A histidine, the only one in the site, sits on a strand among acidic side chains and threonines. The target it belongs to is a PLAT domain-containing protein from an unclassified Rathayibacter, possibly just one domain of that protein.

Target: METDRDVVAILSLNANADDDGGHVEATLARPALPTAITFECLGDGVIDLEIGSLSTAGGPTTRTTTTLEAIDCADGPHEIDPASLGEKPISTVEATASNADGDTAWFLTIHGDINAS

The binder is an antibody Fv, numbered sequentially along each chain.

Starting design: VH: DVQLQESGPSLVKPSQTLSLTCSVTGDSISRGLWSWIRKFPGNRLEYMGYVDSLGDTYYNPSLKSRISITRDTSKNQYYLDLNSVTTEDTATYYCANFFLEYWGQGTLVTVSA VL: DIVLTQSPATLSVTPGNSVSLSCRASQSIGNYLHWYQQKSHESPRLLIKYVKYRASGIPSRFSGSGSGTDFTLSINSVETEDFGMYFCQQSDRLPLTFGGGTKLEIK

Predicted structure:
């Protein structure tokens, strides 16, 4: 099982209705090229997600941001194209969930290749 | 609980190098990105740069020829060197994480003959 | 560099009243706008990240709004502990930049 070794970030939050889904950010232990991204939210509601990254290695600093709308939490885990966080090794990641109906809990798991930097 | 603490001299003469240490507890500086910021008299804040987990750096272009940020992961410390200082470099210097959520308490450095 | 222009430079307010502080960016920074409080002889304290998300431990009387180039920090029912400097900061691109600050003082 290579998935645990490849995990470079986990962003998660339990958000009250007043938080409108909430925001989490993290620095990676070291730069990594995203290879898989999964998102899961609990319950049966619908949520919007914006994810972003900063690439600081291998040339000019680059920000990548991708918005995914109307994610159905009842569908279980959602796979997100790794290019949604860019095509260069990234150093930071953030996620903002919004338009949640009531309380929500969510997790974003990012797999990456630390040897690509 | 991440904590950062600046240390170094409070008085530096013009044309010398200003050298500061940031000591970090509660996290390892071998991971992530670690920043220096300064605040001038009159409340102007300036982001100076960072060092990353590979030891690579970003420097504000306004300082690039004069600034060096380095680290010693065995001591969990990172450092600021600012060369050829003038009185205009008088400021309170802060270390912080990249997201500027955790700040040191700051150290005032006066550049004066 | 992104220039952040804060207004007003000084707000005088009686405790219990509400205020709004403005931050305008020289070009769009999306939602990469953060707010800090700094009291005399203290380090900056993160209040609001990404326009509207309160940092841990920040009272609900602080709120933020805006997008793109125009941003507002609101303090509902100002308390005596709220007096000090307030800075906006952008993280859309390097170098990170700060506004010139708004001083909140007792009337």

Every structure and binding change described here is a computed prediction, not an observation.

## Step 1: CDR-H1, CDR-H3 and CDR-L3

Of the starting design and the variant with heavy-chain Arg31Gly + heavy-chain Phe99His + light-chain Leu94Glu, the better predicted binder is the variant, which becomes the running best.

Gly31 gives up most of the arginine's packing on target Ala29. His99 still lies against target Glu25 and Thr92, but loses Ala26 and hydrogen-bonds to Thr27 instead of packing on it. Glu94 turns a nonpolar contact with target Thr61 into a hydrogen bond, which suits a threonine hydroxyl. This step cannot apportion the gain.

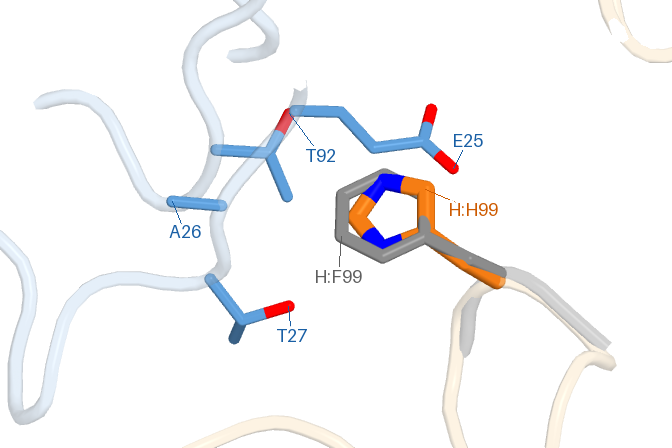
Heavy-chain Phe99His beside target Glu25, Ala26, Thr27 and Thr92, with the old side chain gray, the new one orange and target residues blue. Each close-up shows one of several predicted models, with close polar atoms joined by dashes; the text follows the consensus of the predictions, so the two can differ.

## Step 2: CDR-H1 and CDR-L1

Here heavy-chain Ser30Thr + heavy-chain Gly32Tyr + light-chain Tyr32Phe is examined. Predicted binding is greatly diminished, and the variant is dropped.

No reliable bound arrangement emerges, so only the old contacts offer clues. Heavy-chain Ser30 grazes target Ala29, and Gly32 lies near target Thr27 through Ala29, where a ring may not fit. Light-chain Tyr32 rests on target Arg63 and hydrogen-bonds to target Glu94, a bond phenylalanine cannot make.

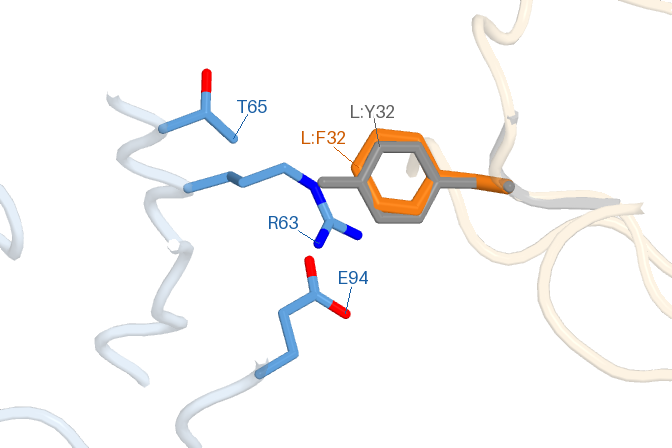
Light-chain Tyr32Phe, laid onto the earlier design's pose, with target Arg63, Thr65 and Glu94.

## Step 3: CDR-H3 and CDR-L1

The complex bearing heavy-chain His99Phe + light-chain Tyr32Phe is likely looser than that of the running best, which stays.

Phe99 gives up the histidine's hydrogen bond and again covers target Glu25, Ala26, Thr27 and Thr92. Light-chain Phe32 keeps the contact with target Arg63 but has no hydroxyl for target Glu94. Either lost bond could be responsible.

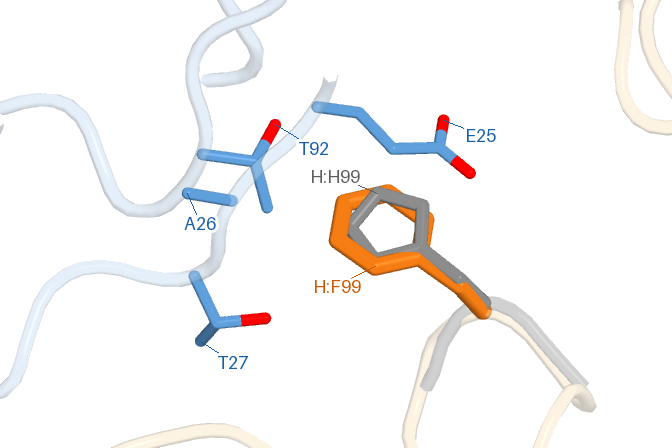
Heavy-chain His99Phe with target Glu25, Ala26, Thr27 and Thr92.

## Step 4: Heavy-chain position 99

As far as predicted binding goes, heavy-chain His99Phe alone is beneficial, and it is carried forward.

The ring makes the same contacts as in step 3. Nearby, heavy-chain Phe98 now reaches target Thr27, and heavy-chain Gly32 forms a backbone hydrogen bond with target Leu28. Broad nonpolar coverage seems worth more here than histidine's hydrogen bond.

The comparison also assigns the loss in step 3 to light-chain Tyr32Phe, and suggests that step 1 gained through Arg31Gly, Leu94Glu or both.

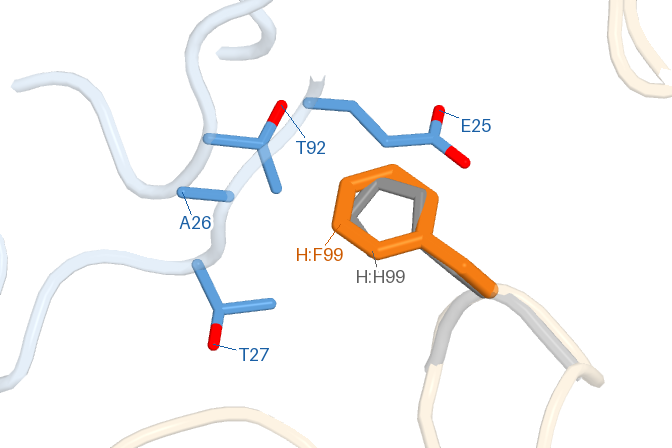
Heavy-chain His99Phe among target Glu25, Ala26, Thr27 and Thr92.

## Step 5: Heavy-chain position 33 and light-chain position 32

Heavy-chain Leu33Tyr + light-chain Tyr32Glu makes predicted binding much weaker and is discarded.

The model cannot place this variant with confidence. Leu33 sits against target Thr27, where tyrosine may be too large. Light-chain Glu32 replaces a ring that engages target Arg63 and Glu94, and although it might pair with the arginine, it could repel the glutamate.

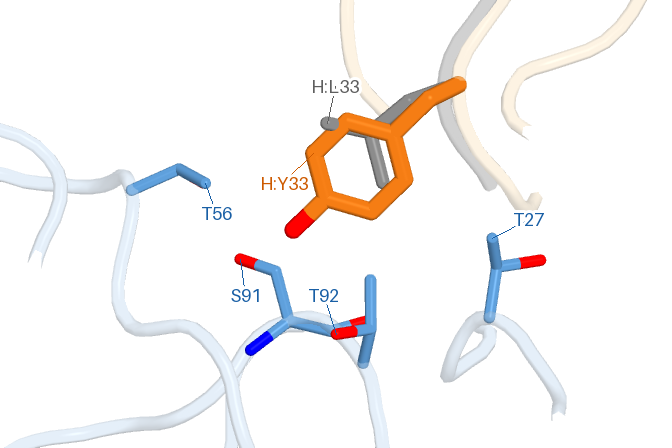
Heavy-chain Leu33Tyr, laid onto the earlier design's pose, with target Thr27, Thr56, Ser91 and Thr92.

## Step 6: Light-chain position 53

The short version for light-chain Tyr53Leu: likely much worse binding, so the tyrosine stays.

In CDR-L2, Tyr53 spreads over target Gly22, His23 and Thr96, whereas leucine reaches only His23. A flat ring can lie close to the exposed backbone of a glycine, and a shorter, branched side chain probably cannot cover this patch.

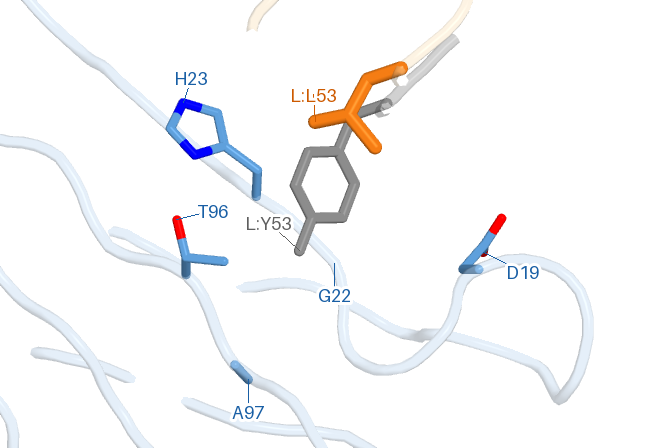
Light-chain Tyr53Leu with target Asp19, Gly22, His23, Thr96 and Ala97.

## Step 7: CDR-H2

Of the running best and the heavy-chain Tyr50Ser + Asp52Leu + Ser53Tyr variant, the running best is by far the better predicted binder.

Ser50 loses the tyrosine's contact with target Thr56, which Leu52, like the aspartate, only brushes. Tyr53 lies along target Leu28 through Pro31 and against Ser91, hydrogen-bonding to the backbone of Leu28 and Ser91. Meanwhile heavy-chain Gly32, Leu54 and Phe98 lose their contacts with target Leu28, Pro31 and Thr27, respectively. The new ring may be displacing its neighbours, though losing Tyr50 could matter as much.

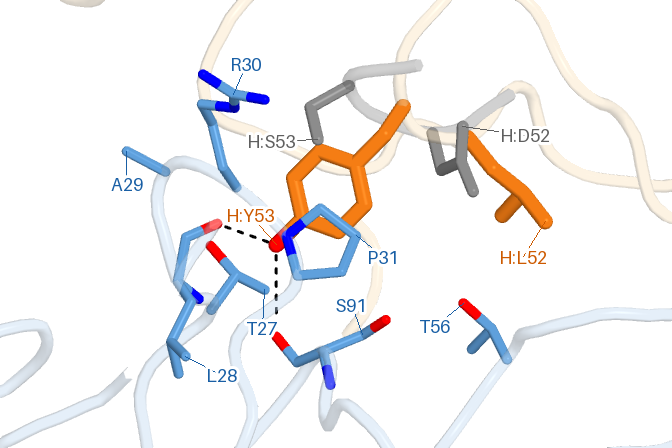
Heavy-chain Ser53Tyr + Asp52Leu with target Thr27, Leu28, Ala29, Arg30, Pro31, Thr56 and Ser91.

## Step 8: CDR-L1 and CDR-L3

With light-chain Asn31Lys + Arg93Asn, predicted binding is enhanced, and both substitutions enter the running best.

Asn31 has no lasting contact, but Lys31 forms salt bridges with target Glu50 and Glu94 and hydrogen-bonds to Thr96. A long, positive side chain suits this acidic patch. Position 93 stays off the target with either residue, while the backbone of light-chain Asp92 regains a hydrogen bond to target Arg63. The lysine is the likelier source of the gain, although it is not tested alone.

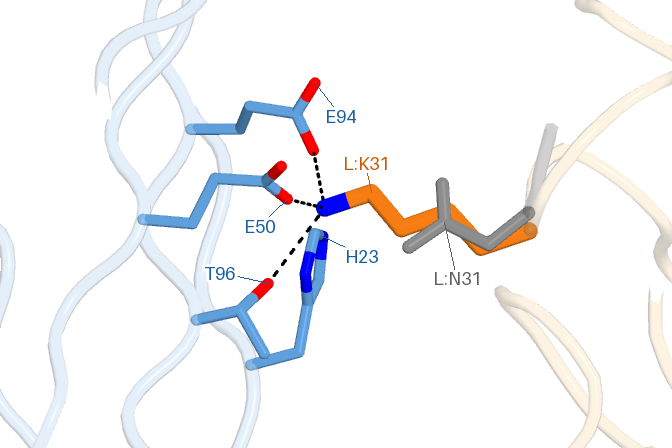
Light-chain Asn31Lys with target His23, Glu50, Glu94 and Thr96.

## Step 9: CDR-H2, CDR-L1 and the light-chain framework

The complex bearing heavy-chain Tyr50Phe + light-chain Lys31Ala + light-chain Lys49Arg is likely far looser, and the running best is unchanged.

Phe50 keeps target Thr56 and now packs on Thr61 instead of hydrogen-bonding to it. Arg49 leans on target His23, where the lysine only skims Glu25. Ala31 loses the salt bridges and the bond to target Thr96. That loss is the most plausible cause, and new contacts elsewhere do not compensate.

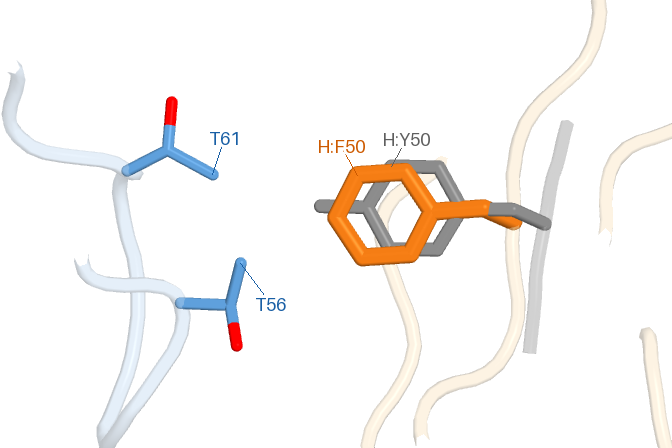
Heavy-chain Tyr50Phe with target Thr56 and Thr61.

## Step 10: CDR-H1 and CDR-H2

For binding the target, heavy-chain Gly32Met + Ser53Val + Leu54Tyr is predicted to be detrimental, and it is set aside.

Val53 packs against target Pro31, which the serine scarcely reaches, and Tyr54 extends the leucine's Pro31 contact to Ala57. Met32 loses the backbone bond to target Leu28, and heavy-chain Phe98 leaves target Thr27. Extra bulk beside these loops brings no net benefit, but no single substitution can be blamed.

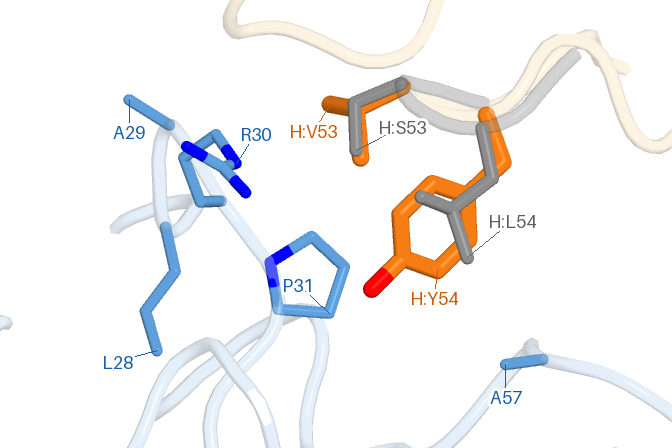
Heavy-chain Ser53Val + Leu54Tyr with target Leu28, Ala29, Arg30, Pro31 and Ala57.

## Step 11: Heavy-chain position 32

Heavy-chain Gly32Gln leaves predicted binding about the same and is not adopted.

Gln32 loses the backbone bond to target Leu28 and only grazes Thr27, which heavy-chain Phe98 again leaves. In exchange, heavy-chain Leu33 meets target Ser91, and heavy-chain Asp52 and Asp56 hydrogen-bond to target Thr56 and the Gly58 backbone, respectively. The glycine's bond appears replaceable, so its loss alone probably does not explain step 10.

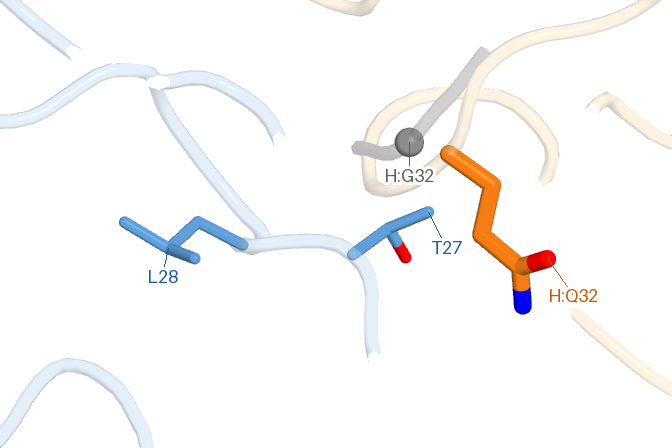
Heavy-chain Gly32Gln with target Thr27 and Leu28.

## Step 12: Heavy-chain positions 32, 50 and 54

The short version for heavy-chain Gly32Gln + Tyr50Phe + Leu54Gly: likely little change in binding, and the running best stands.

Gln32 behaves as before. Phe50 lies on target Thr56 and Thr61 without the hydrogen bond, Gly54 nearly loses target Pro31, and heavy-chain Leu33 gains target Ser91 and Thr92. Neither the Tyr50 hydroxyl nor the Leu54 side chain seems essential in this combination, which points toward the light-chain substitutions in step 9.

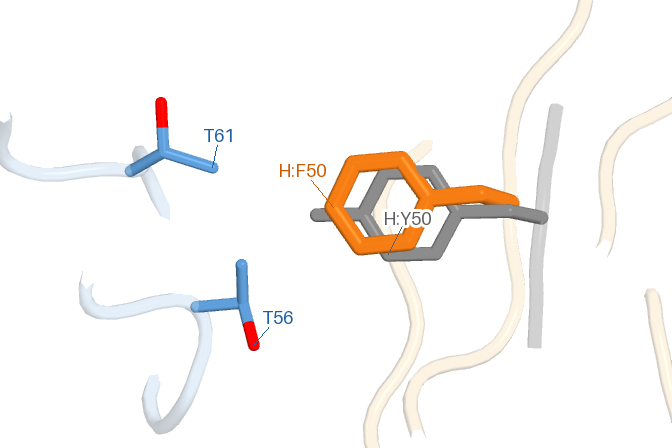
Heavy-chain Tyr50Phe beside target Thr56 and Thr61.

## Step 13: CDR-H2 and CDR-L3

Between the running best and the variant with heavy-chain Leu54Tyr + light-chain Ser91Pro, the prediction strongly favors the running best.

Tyr54 rests on target Pro31 as leucine does, and light-chain Pro91 keeps its backbone bond to target Arg63. However, light-chain Asp92 loses its own bond to Arg63, and light-chain Lys31 loses the salt bridge to target Glu94. Proline may distort CDR-L3 and disturb this network, but Leu54Tyr also appears in the loss at step 10 and cannot be cleared.

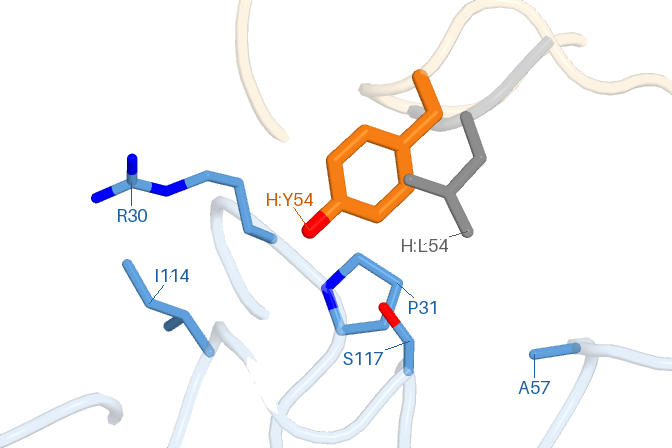
Heavy-chain Leu54Tyr with target Arg30, Pro31, Ala57, Ile114 and Ser117.

## Step 14: Heavy-chain position 99

Here heavy-chain Phe99Ile is examined. Predicted binding is sharply diminished, so phenylalanine is retained.

Isoleucine keeps target Glu25 but loses Ala26, Thr27 and Thr92. Heavy-chain Leu33 and Phe98 also leave target Thr27, and the backbone bond from heavy-chain Gly32 shifts from target Leu28 to Ala29. Together with the histidine result, this suggests that the position needs a side chain that is both broad and nonpolar.

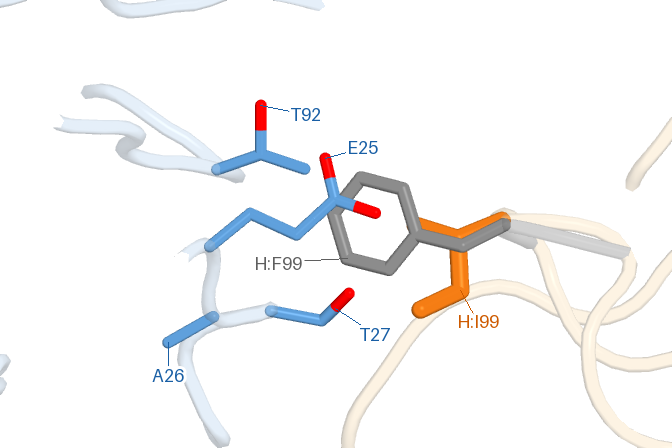
Heavy-chain Phe99Ile with target Glu25, Ala26, Thr27 and Thr92.

## Step 15: Heavy-chain position 29

The complex bearing heavy-chain Ile29Val is likely about as tight as that of the running best, which is kept.

Neither side chain in this CDR-H1 position holds a contact with the target, so trimming a methyl group plausibly leaves the interface undisturbed.

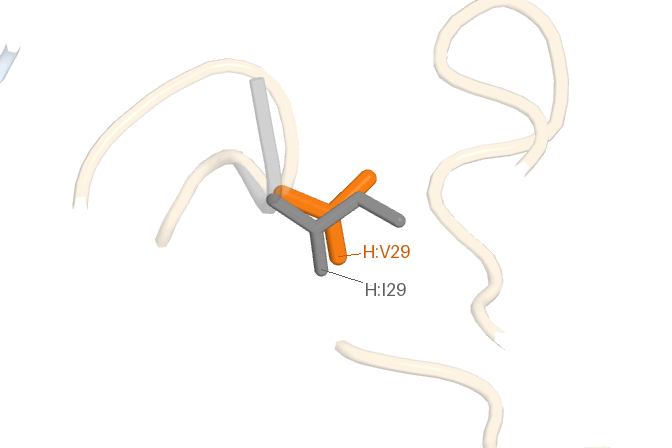
Heavy-chain Ile29Val, with no target residue close enough to be drawn.

## The resulting design

The best design overall comes from step 8. It differs from the start by heavy-chain Arg31Gly and light-chain Asn31Lys + Arg93Asn + Leu94Glu. It is predicted to bind far better, and its interface is modelled with confidence.

Final design: VH: DVQLQESGPSLVKPSQTLSLTCSVTGDSISGGLWSWIRKFPGNRLEYMGYVDSLGDTYYNPSLKSRISITRDTSKNQYYLDLNSVTTEDTATYYCANFFLEYWGQGTLVTVSA VL: DIVLTQSPATLSVTPGNSVSLSCRASQSIGKYLHWYQQKSHESPRLLIKYVKYRASGIPSRFSGSGSGTDFTLSINSVETEDFGMYFCQQSDNEPLTFGGGTKLEIK

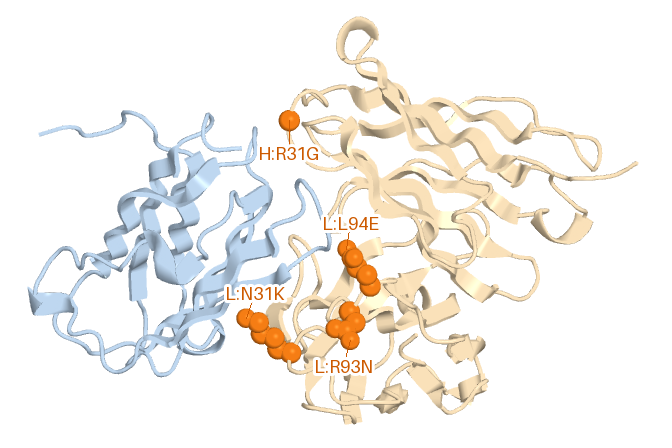
The whole final complex, with the target pale blue, the binder pale orange and side chains that differ from the start as orange spheres.

## What this target wants

The predictions favor aromatic rings laid across the target's strands. The clearest cases are heavy-chain Phe99 over target Glu25 through Thr27 and Thr92, light-chain Tyr53 over target Gly22, His23 and Thr96, and light-chain Tyr32 on target Arg63 with its hydroxyl bonded to target Glu94. Heavy-chain Phe98 on target Leu54 and Thr92, and light-chain Tyr50 on target His23 and Glu25, fit the pattern but are never varied.

They also favor polar partners around those rings, on less direct evidence: light-chain Lys31 for target Glu50 and Glu94, light-chain Glu94 for target Thr61, and the backbone of light-chain positions 91 and 92 for target Arg63. Light-chain Lys52, also unvaried, pairs with target Asp20.

The substitutions to avoid are aliphatic residues in place of heavy-chain Phe99 or light-chain Tyr53, and removal of the light-chain Tyr32 hydroxyl. Losing light-chain Lys31, placing proline at light-chain position 91, and adding rings at heavy-chain positions 32, 33, 53 or 54 are all suspect, though each is seen only in combination. The predictions allow more freedom for conservative changes at heavy-chain positions 29 and 50, glutamine at 32 and a smaller residue at 54.